The target was a PIN domain-containing protein from Actinomycetes.

Target sequence: MLIPIRLTDLLLRLAEAGTYRVLWSDEVLDEVERNLVGRFGLEPVRAKRRLTGMRSAFPDSGVTGYEPLIPAMTNDPKDRHVLAAAAHANAAVIVTANLKDFPVSALEPYRIEAVHPDDFLLDQLDLFPAATLRCLREQVSALERPPETLSEFLERFERTVPGFSKESRRLLDHR

Starting binder sequence: MAVGVDNLAFMKEPLAKVKAFAEDHDSHKRYGASPAAHERAKALLKAYQKAESNLEKRRIGLEMVRIYNKYIAKN

Structure prediction before any mutation:
């Protein structure tokens, strides 16, 4: 299953709008950059430019100093750096499609919850309906190759975030 | 990707109005809310003030915004 670039773009648009504070580590961002090149075929210069833009747009989102916490983490070994960074930064949630990698027993000592992207976006829609729908409309309007209608966009997005797509369609139909 | 504490800046006005709703003995008449909804708003406000973690604040904040959206924002 492809990691949806569209999902990440919407999440960053929401963070830029101020609906939540996004947090990441250099380790996570390096993986994102490698995936942009390796899975999505972006040229290395374009992938680097995107990551530079993300860092510039969110100068306070970088988490450092978490590495000593990694050995204490009990979740999936490949994702312990994610939990350590979240715990170090006192984050409330980890947004992930791979909930099995973050069992409740591993997260509870740090008062962290793993949340599926669909549920996170539904929460954002409840918390900030006007801002969330604006971000969605702006994302769709920015598509140029090819341009997509909102309906076409949501049809594709439904594969990744079915509840959010259905609820967004319902709310936009009540214009 | 690790996601931090929800930024509640957009909620500042809704939270203030939920507080006024909870503290006004007649606010259920003003907004058409049941007595049960009024008591829930009071309980959530108290819990929000006592919350010790960002996760607890987020969970309570979501419920308070739902009260705002259901009863107050349509005003």
């Amino acid at each position: 299953m492809l990691i949806p670039i569209r999902l990440t773009d919407l999440l960053l648009r929401l963070a830029e709008a101020g609906t939540y504070r996004v947090l990441w580590s250099d380790e996570v961002l390096d993986e994102v950059e490698r995936n942009l090149v390796g899975r999505f075929g972006l040229e290395p210069v374009r992938a680097k430019r995107r990551l530079t833009g993300m860092r510039s747009a969110f100068p306070d989102s970088g988490v450092t100093g978490y590495e000593p916490l990694i050995p204490a983490m009990t979740n999936d070994p490949k994702d312990r750096h994610v939990l350590a960074a979240a715990a170090h930064a006192n984050a409330a949630v980890i947004v992930t499609a791979n909930l099995k990698d973050f069992p409740v027993s591993a997260l509870e000592p740090y008062r962290i919850e793993a949340v599926h992207p669909d549920d996170f976006l539904l929460d954002q829609l409840d918390l900030f309906p006007a801002a969330t729908l604006r971000c969605l409309r702006e994302q769709v309007s920015a598509l140029e190759r090819p341009p997509e209608t909102l309906s076409e966009f949501l049809e594709r997005f439904e594969r990744t975030v079915p509840g959010f797509s259905k609820e967004s369609r319902r709310l936009l139909d009540h214009r | 990707m690790a996601v931090g504490v929800d930024n509640l800046a957009f909620m500042k006005e809704p939270l203030a109005k939920v507080k006024a709703f909870a503290e006004d003995h007649d606010s259920h008449k003003r907004y058409g809310a049941s007595p049960a909804a009024h008591e829930r708003a009071k309980a959530l406000l108290k819990a929000y003030q006592k919350a010790e973690s960002n996760l607890e604040k987020r969970r309570i904040g979501l419920e308070m915004v739902r009260i705002y959206n259901k009863y107050i924002a349509k005003n």

All structures and binding outcomes described here were predicted by computation, and none was measured.

The first candidate carried Arg58Ile in the binder's fourth helix, and predicted binding was greatly reduced relative to the starting design. Arg58 had rested against target Val93 and formed a salt bridge with target Asp123. With isoleucine, no reliable binding arrangement emerged, perhaps because a short, β-branched side chain could not fill the same space.

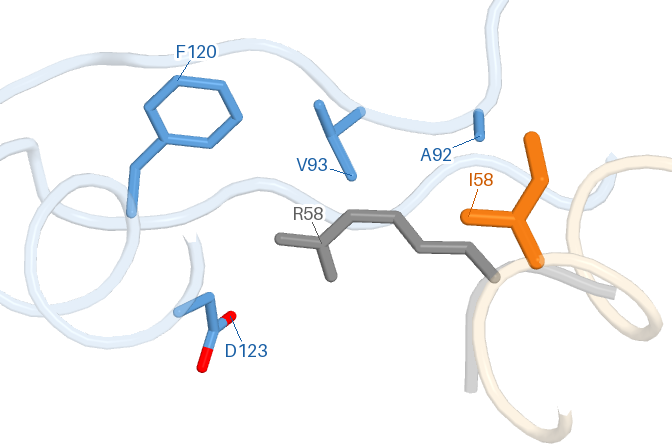
Arg58Ile is overlaid on the earlier pose, with the old side chain gray, the new one orange and target Ala92, Val93, Phe120 and Asp123 blue. Only one of the repeated predictions is pictured each time, with dashes for its possible hydrogen bonds; some don't hold up in repeat predictions, and the text doesn't count them.

Ala2Gln + Leu55Gln + Arg58Ala also came out far behind the starting design in the prediction. Near the binder's N-terminus, Ala2 had only grazed the target, whereas Leu55 in the fourth helix had lain against target Arg111, Ile112 and Glu113. The Arg58 side chain was cut back as well. The complex could not be modelled with confidence, and no single mutation could be blamed.

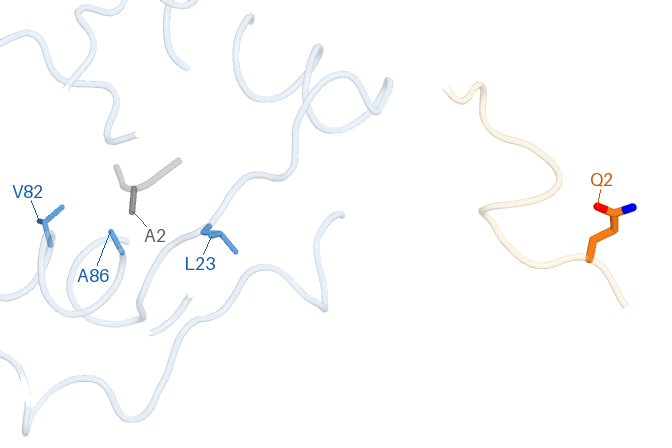
Ala2Gln is overlaid on the earlier pose beside target Leu23, Val82 and Ala86.

With Leu62Lys, predicted affinity increased. This fourth-helix leucine had touched target Asp123 and Leu127. Lysine kept the Leu127 contact and formed a salt bridge with Asp123, so a hydrocarbon stem with a charged tip probably suited this mixed surface. The binder's N-terminal strand also changed its backbone pairing, with Gly4 bonding to target Leu23 and Val5 to target Ala92. This became the best design so far.

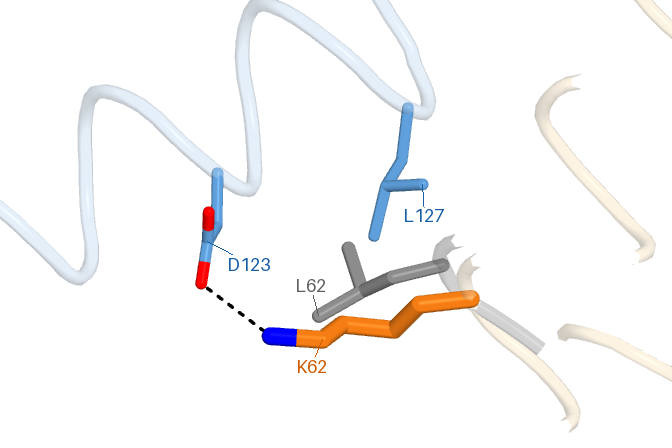
Leu62Lys is shown with target Asp123 and Leu127.

Asn54Leu, made on that design, had a strongly negative predicted effect. At the start of the fourth helix, Asn54 had hydrogen-bonded to the backbone of target Asn90. Leucine's side chain cannot make that bond, which may explain why the binder found no dependable placement.

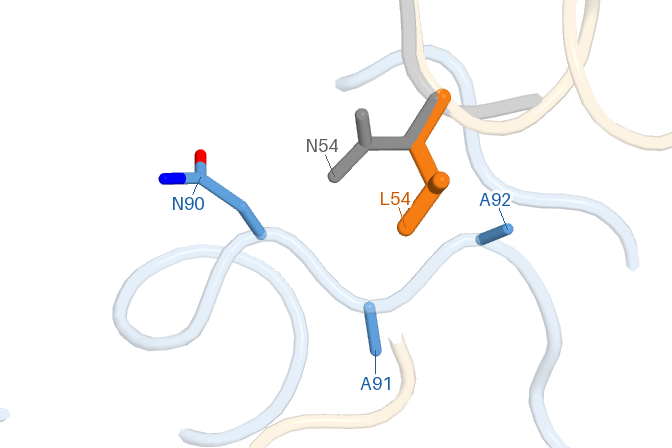
Asn54Leu is overlaid on the earlier pose near target Asn90, Ala91 and Ala92.

Arg58His left predicted binding essentially unchanged. In the best design so far, Arg58 lay against target Ala92 and Val93 but no longer paired with Asp123, and histidine kept both contacts. Covering this patch seemed to matter more than carrying a positive charge, at least with binder Lys62 present. Arginine was retained.

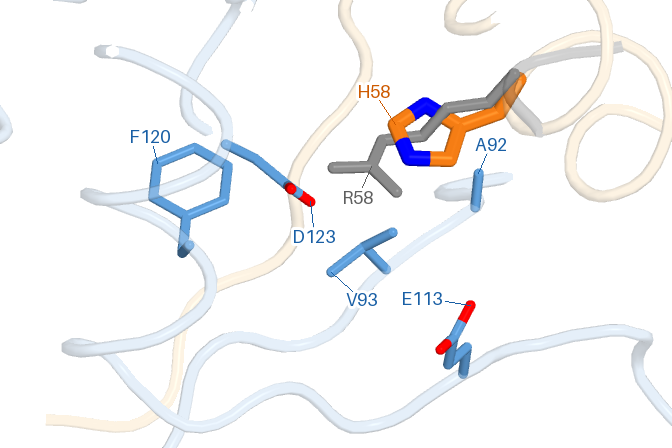
Arg58His is shown among target Ala92, Val93, Glu113, Phe120 and Asp123.

The candidate with Asp6His + Arg66His + Asn69Ile was predicted to bind far more weakly. In the binder's strand, Asp6 had paired backbone to backbone with target Arg21. In its fourth helix, Arg66 had formed salt bridges with target Asp123 and Asp126, and Asn69 had bonded to the backbone of target Leu127. No credible complex remained. Losing the polar side-chain contacts was a plausible cause, although the mutations' effects could not be separated.

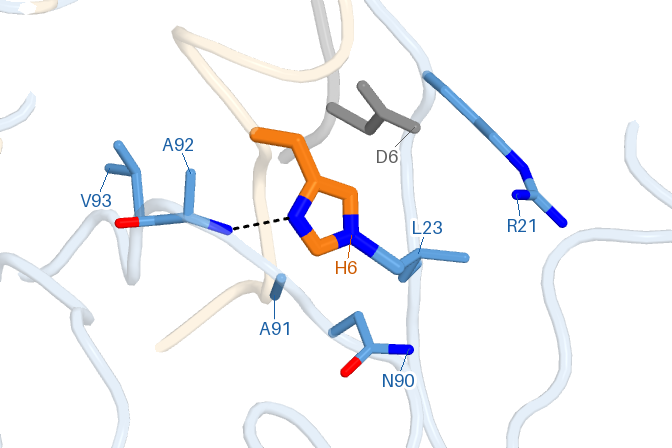
Asp6His is shown with target Arg21, Leu23 and Asn90 through Val93.

Gly4Val made no clear difference to predicted binding. The backbone hydrogen bond from this strand position to target Leu23 disappeared, valine only brushed the surface, and binder Met1 and Val3 lost some packing. The contacts did not explain why these losses cost so little. Glycine stayed.

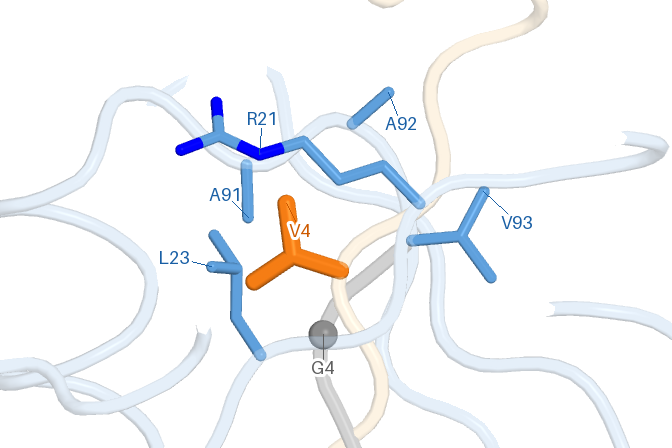
Gly4Val appears beside target Arg21, Leu23, Ala91, Ala92 and Val93.

Predicted affinity decreased with Arg59Tyr. From the fourth helix, Arg59 had formed a salt bridge with target Glu113. Tyrosine still touched that glutamate and hydrogen-bonded to it, but a neutral hydroxyl was apparently a poor substitute for a complementary charge.

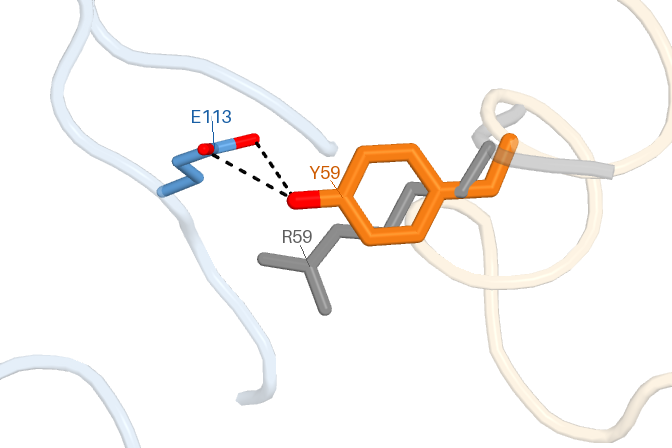
Arg59Tyr is shown with target Glu113.

Asn54Lys fell far behind the best design so far in the prediction. As with leucine, the binder could not be placed reliably once the asparagine that bonded to target Asn90 was gone. Since both a nonpolar and a long, charged replacement fared badly, the site probably depended on the reach and geometry of the short amide.

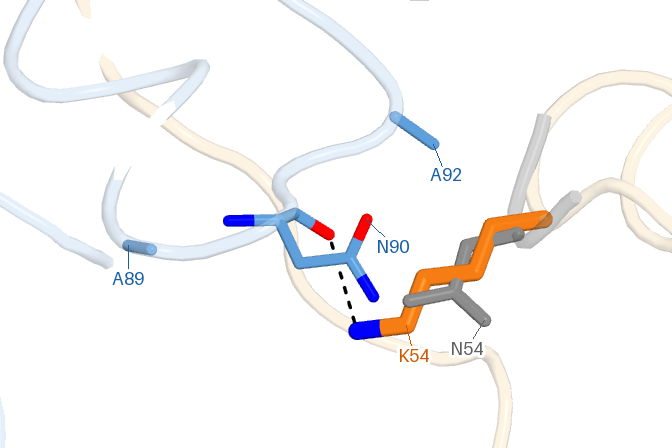
Asn54Lys is shown near target Ala89, Asn90 and Ala92.

Arg58Tyr improved predicted binding and was carried forward with Lys62. Tyrosine covered target Ala92 and Val93, as arginine and histidine had. The binder shifted, however, and its Met1 left target Thr8 and Val32 for Leu11 and Val22, gaining a backbone hydrogen bond with Val95. The large, flat ring may have fitted the patch better than histidine's smaller ring or isoleucine's branch, though the shift made a purely local explanation uncertain.

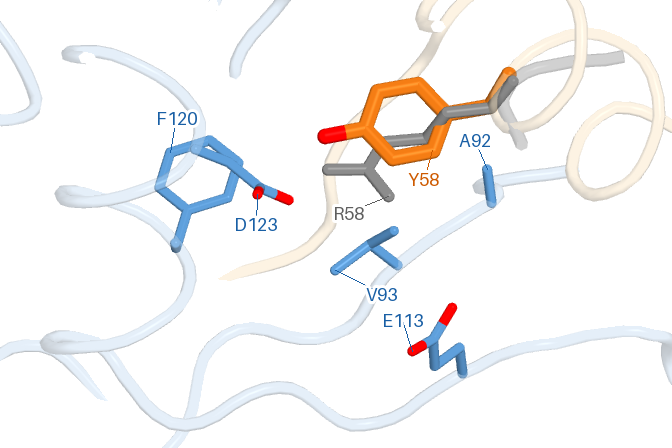
Arg58Tyr is shown among target Ala92, Val93, Glu113, Phe120 and Asp123.

Val3Leu + Phe10Gly + Pro14Lys was predicted to bind much more tightly and became the best design so far. The binder moved again, and its strand changed register. Val3 had paired with target Ala92 and Val93, whereas Leu3 paired with target Val95 and leaned on Val22, and binder Gly4 regained its bond to target Leu23. In the first helix, Gly10 gave up most of phenylalanine's contact around target Thr19 and Phe128. Lys14 reached target Phe128 and the backbone of Leu127, where proline had made no lasting contact. Removing the bulky ring may have let the binder settle differently, but this candidate alone could not assign the credit.

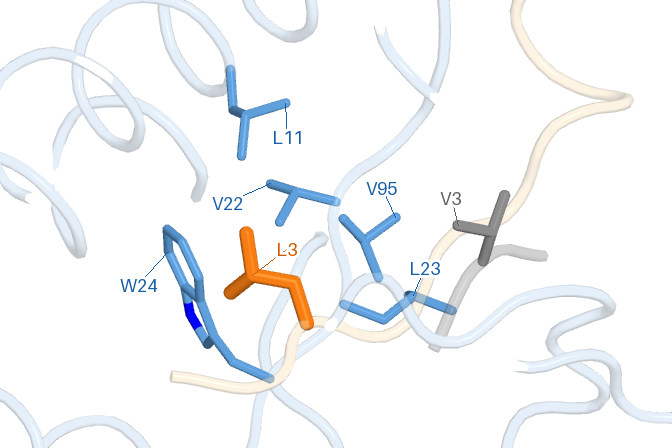
Val3Leu is shown with target Leu11, Val22, Leu23, Trp24 and Val95, with the old binder overlaid on the new pose.

The predicted effect of Asn69Phe was negative. Binder Asn69 had hydrogen-bonded to the backbone of target Asp126 and Leu127. Phenylalanine instead lay against target Leu127 and Pro129, and binder Lys14 lost its contacts nearby. The added nonpolar contact apparently did not repay the lost hydrogen bonds, and asparagine was kept.

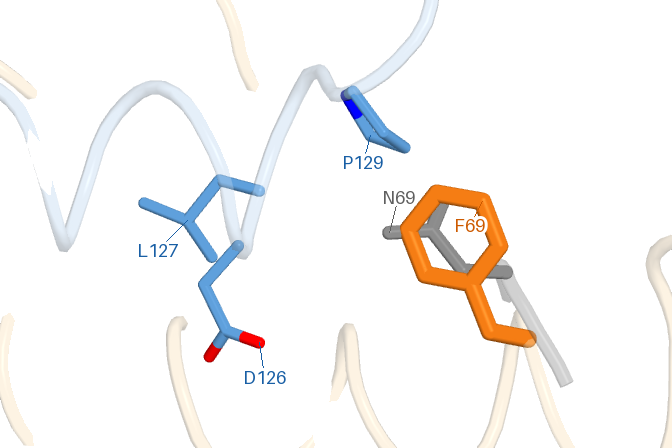
Asn69Phe appears beside target Asp126, Leu127 and Pro129.

Val5Pro sharply reduced predicted binding. Binder Val5 had nestled against target Tyr20, Val93 and Phe120 while its backbone paired with Ala92 and Val93. Proline made only glancing contact. It lacks an amide hydrogen and fits poorly within a paired strand, so it probably disrupted pairing and packing together.

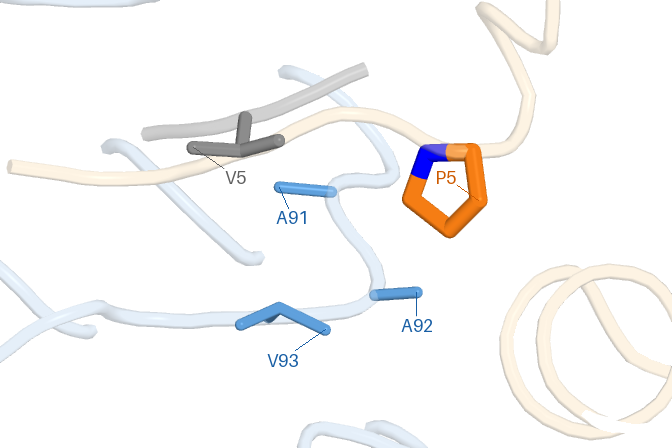
Val5Pro is shown with target Ala91, Ala92 and Val93, with the old binder overlaid on the new pose.

Leu3Val restored the starting residue and left predicted affinity about level with the best design so far. Valine kept both the contact with target Val22 and the backbone bond with target Val95, suggesting that the new register did not require leucine. Leu3 remained in place.

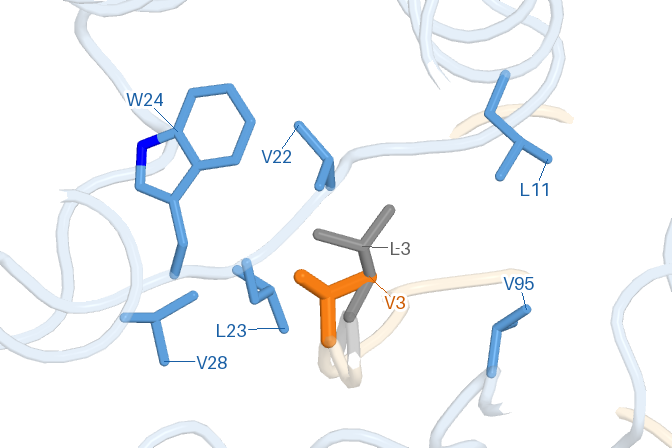
Leu3Val is shown among target Leu11, Val22, Leu23, Trp24, Val28 and Val95.

With Lys14Pro, another reversion, predicted binding was again about the same, and lysine was retained. Proline lost the contacts with target Leu127 and Phe128, which therefore seemed to add little. Because binder Leu3 and Lys14 were each dispensable, Phe10Gly was the likeliest source of their joint gain, although it was never tested alone.

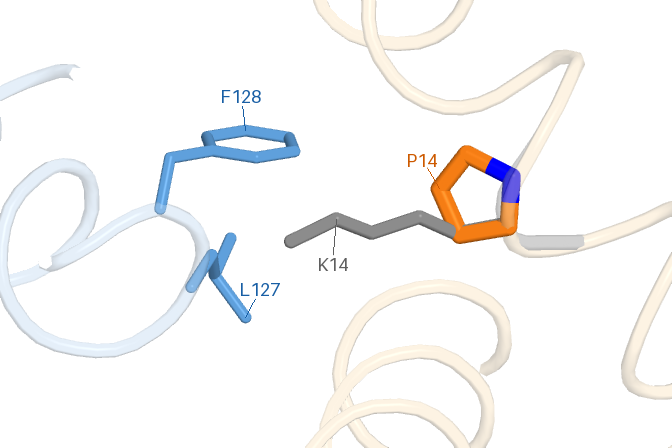
Lys14Pro is shown with target Leu127 and Phe128.

The best design overall carried Val3Leu + Phe10Gly + Pro14Lys + Arg58Tyr + Leu62Lys. It came out far ahead of the starting design in the prediction, with a confidently modelled interface.

Final binder sequence: MALGVDNLAGMKEKLAKVKAFAEDHDSHKRYGASPAAHERAKALLKAYQKAESNLEKYRIGKEMVRIYNKYIAKN

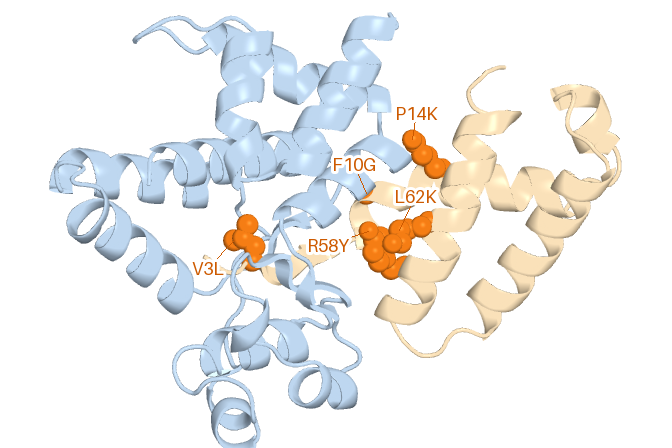
The whole final complex is shown with the target pale blue, the binder pale orange and the side chains that differ from the start as orange spheres.

The predictions favored a binder that held this target with both a strand and a helix. Binder residues 3 to 6 paired with the target's backbone at Arg21, Leu23, Ala92, Val93 and Val95. Position 5 suited a nonpolar, strand-forming residue such as valine, while position 3 accepted leucine or valine. In the first helix, glycine at position 10 appeared preferable to a bulky ring, on indirect evidence, and position 14 tolerated lysine or proline.

Along the fourth helix, the predictions favored tyrosine at position 58 over target Val93, where it also hydrogen-bonded to target Asp123 in the final model. Positive side chains at binder positions 59, 62 and 66 met target Glu113, Asp123 and Asp126, respectively. Asparagines at 54 and 69 bonded to exposed target backbone, and Leu55 supplied nonpolar packing, though positions 55 and 66 were only changed alongside others. The changes to avoid were proline at 5, isoleucine at 58 (tested only before Lys62 was present), loss of the charge at 59, and replacement of either asparagine with a side chain unable to reproduce its hydrogen bonds.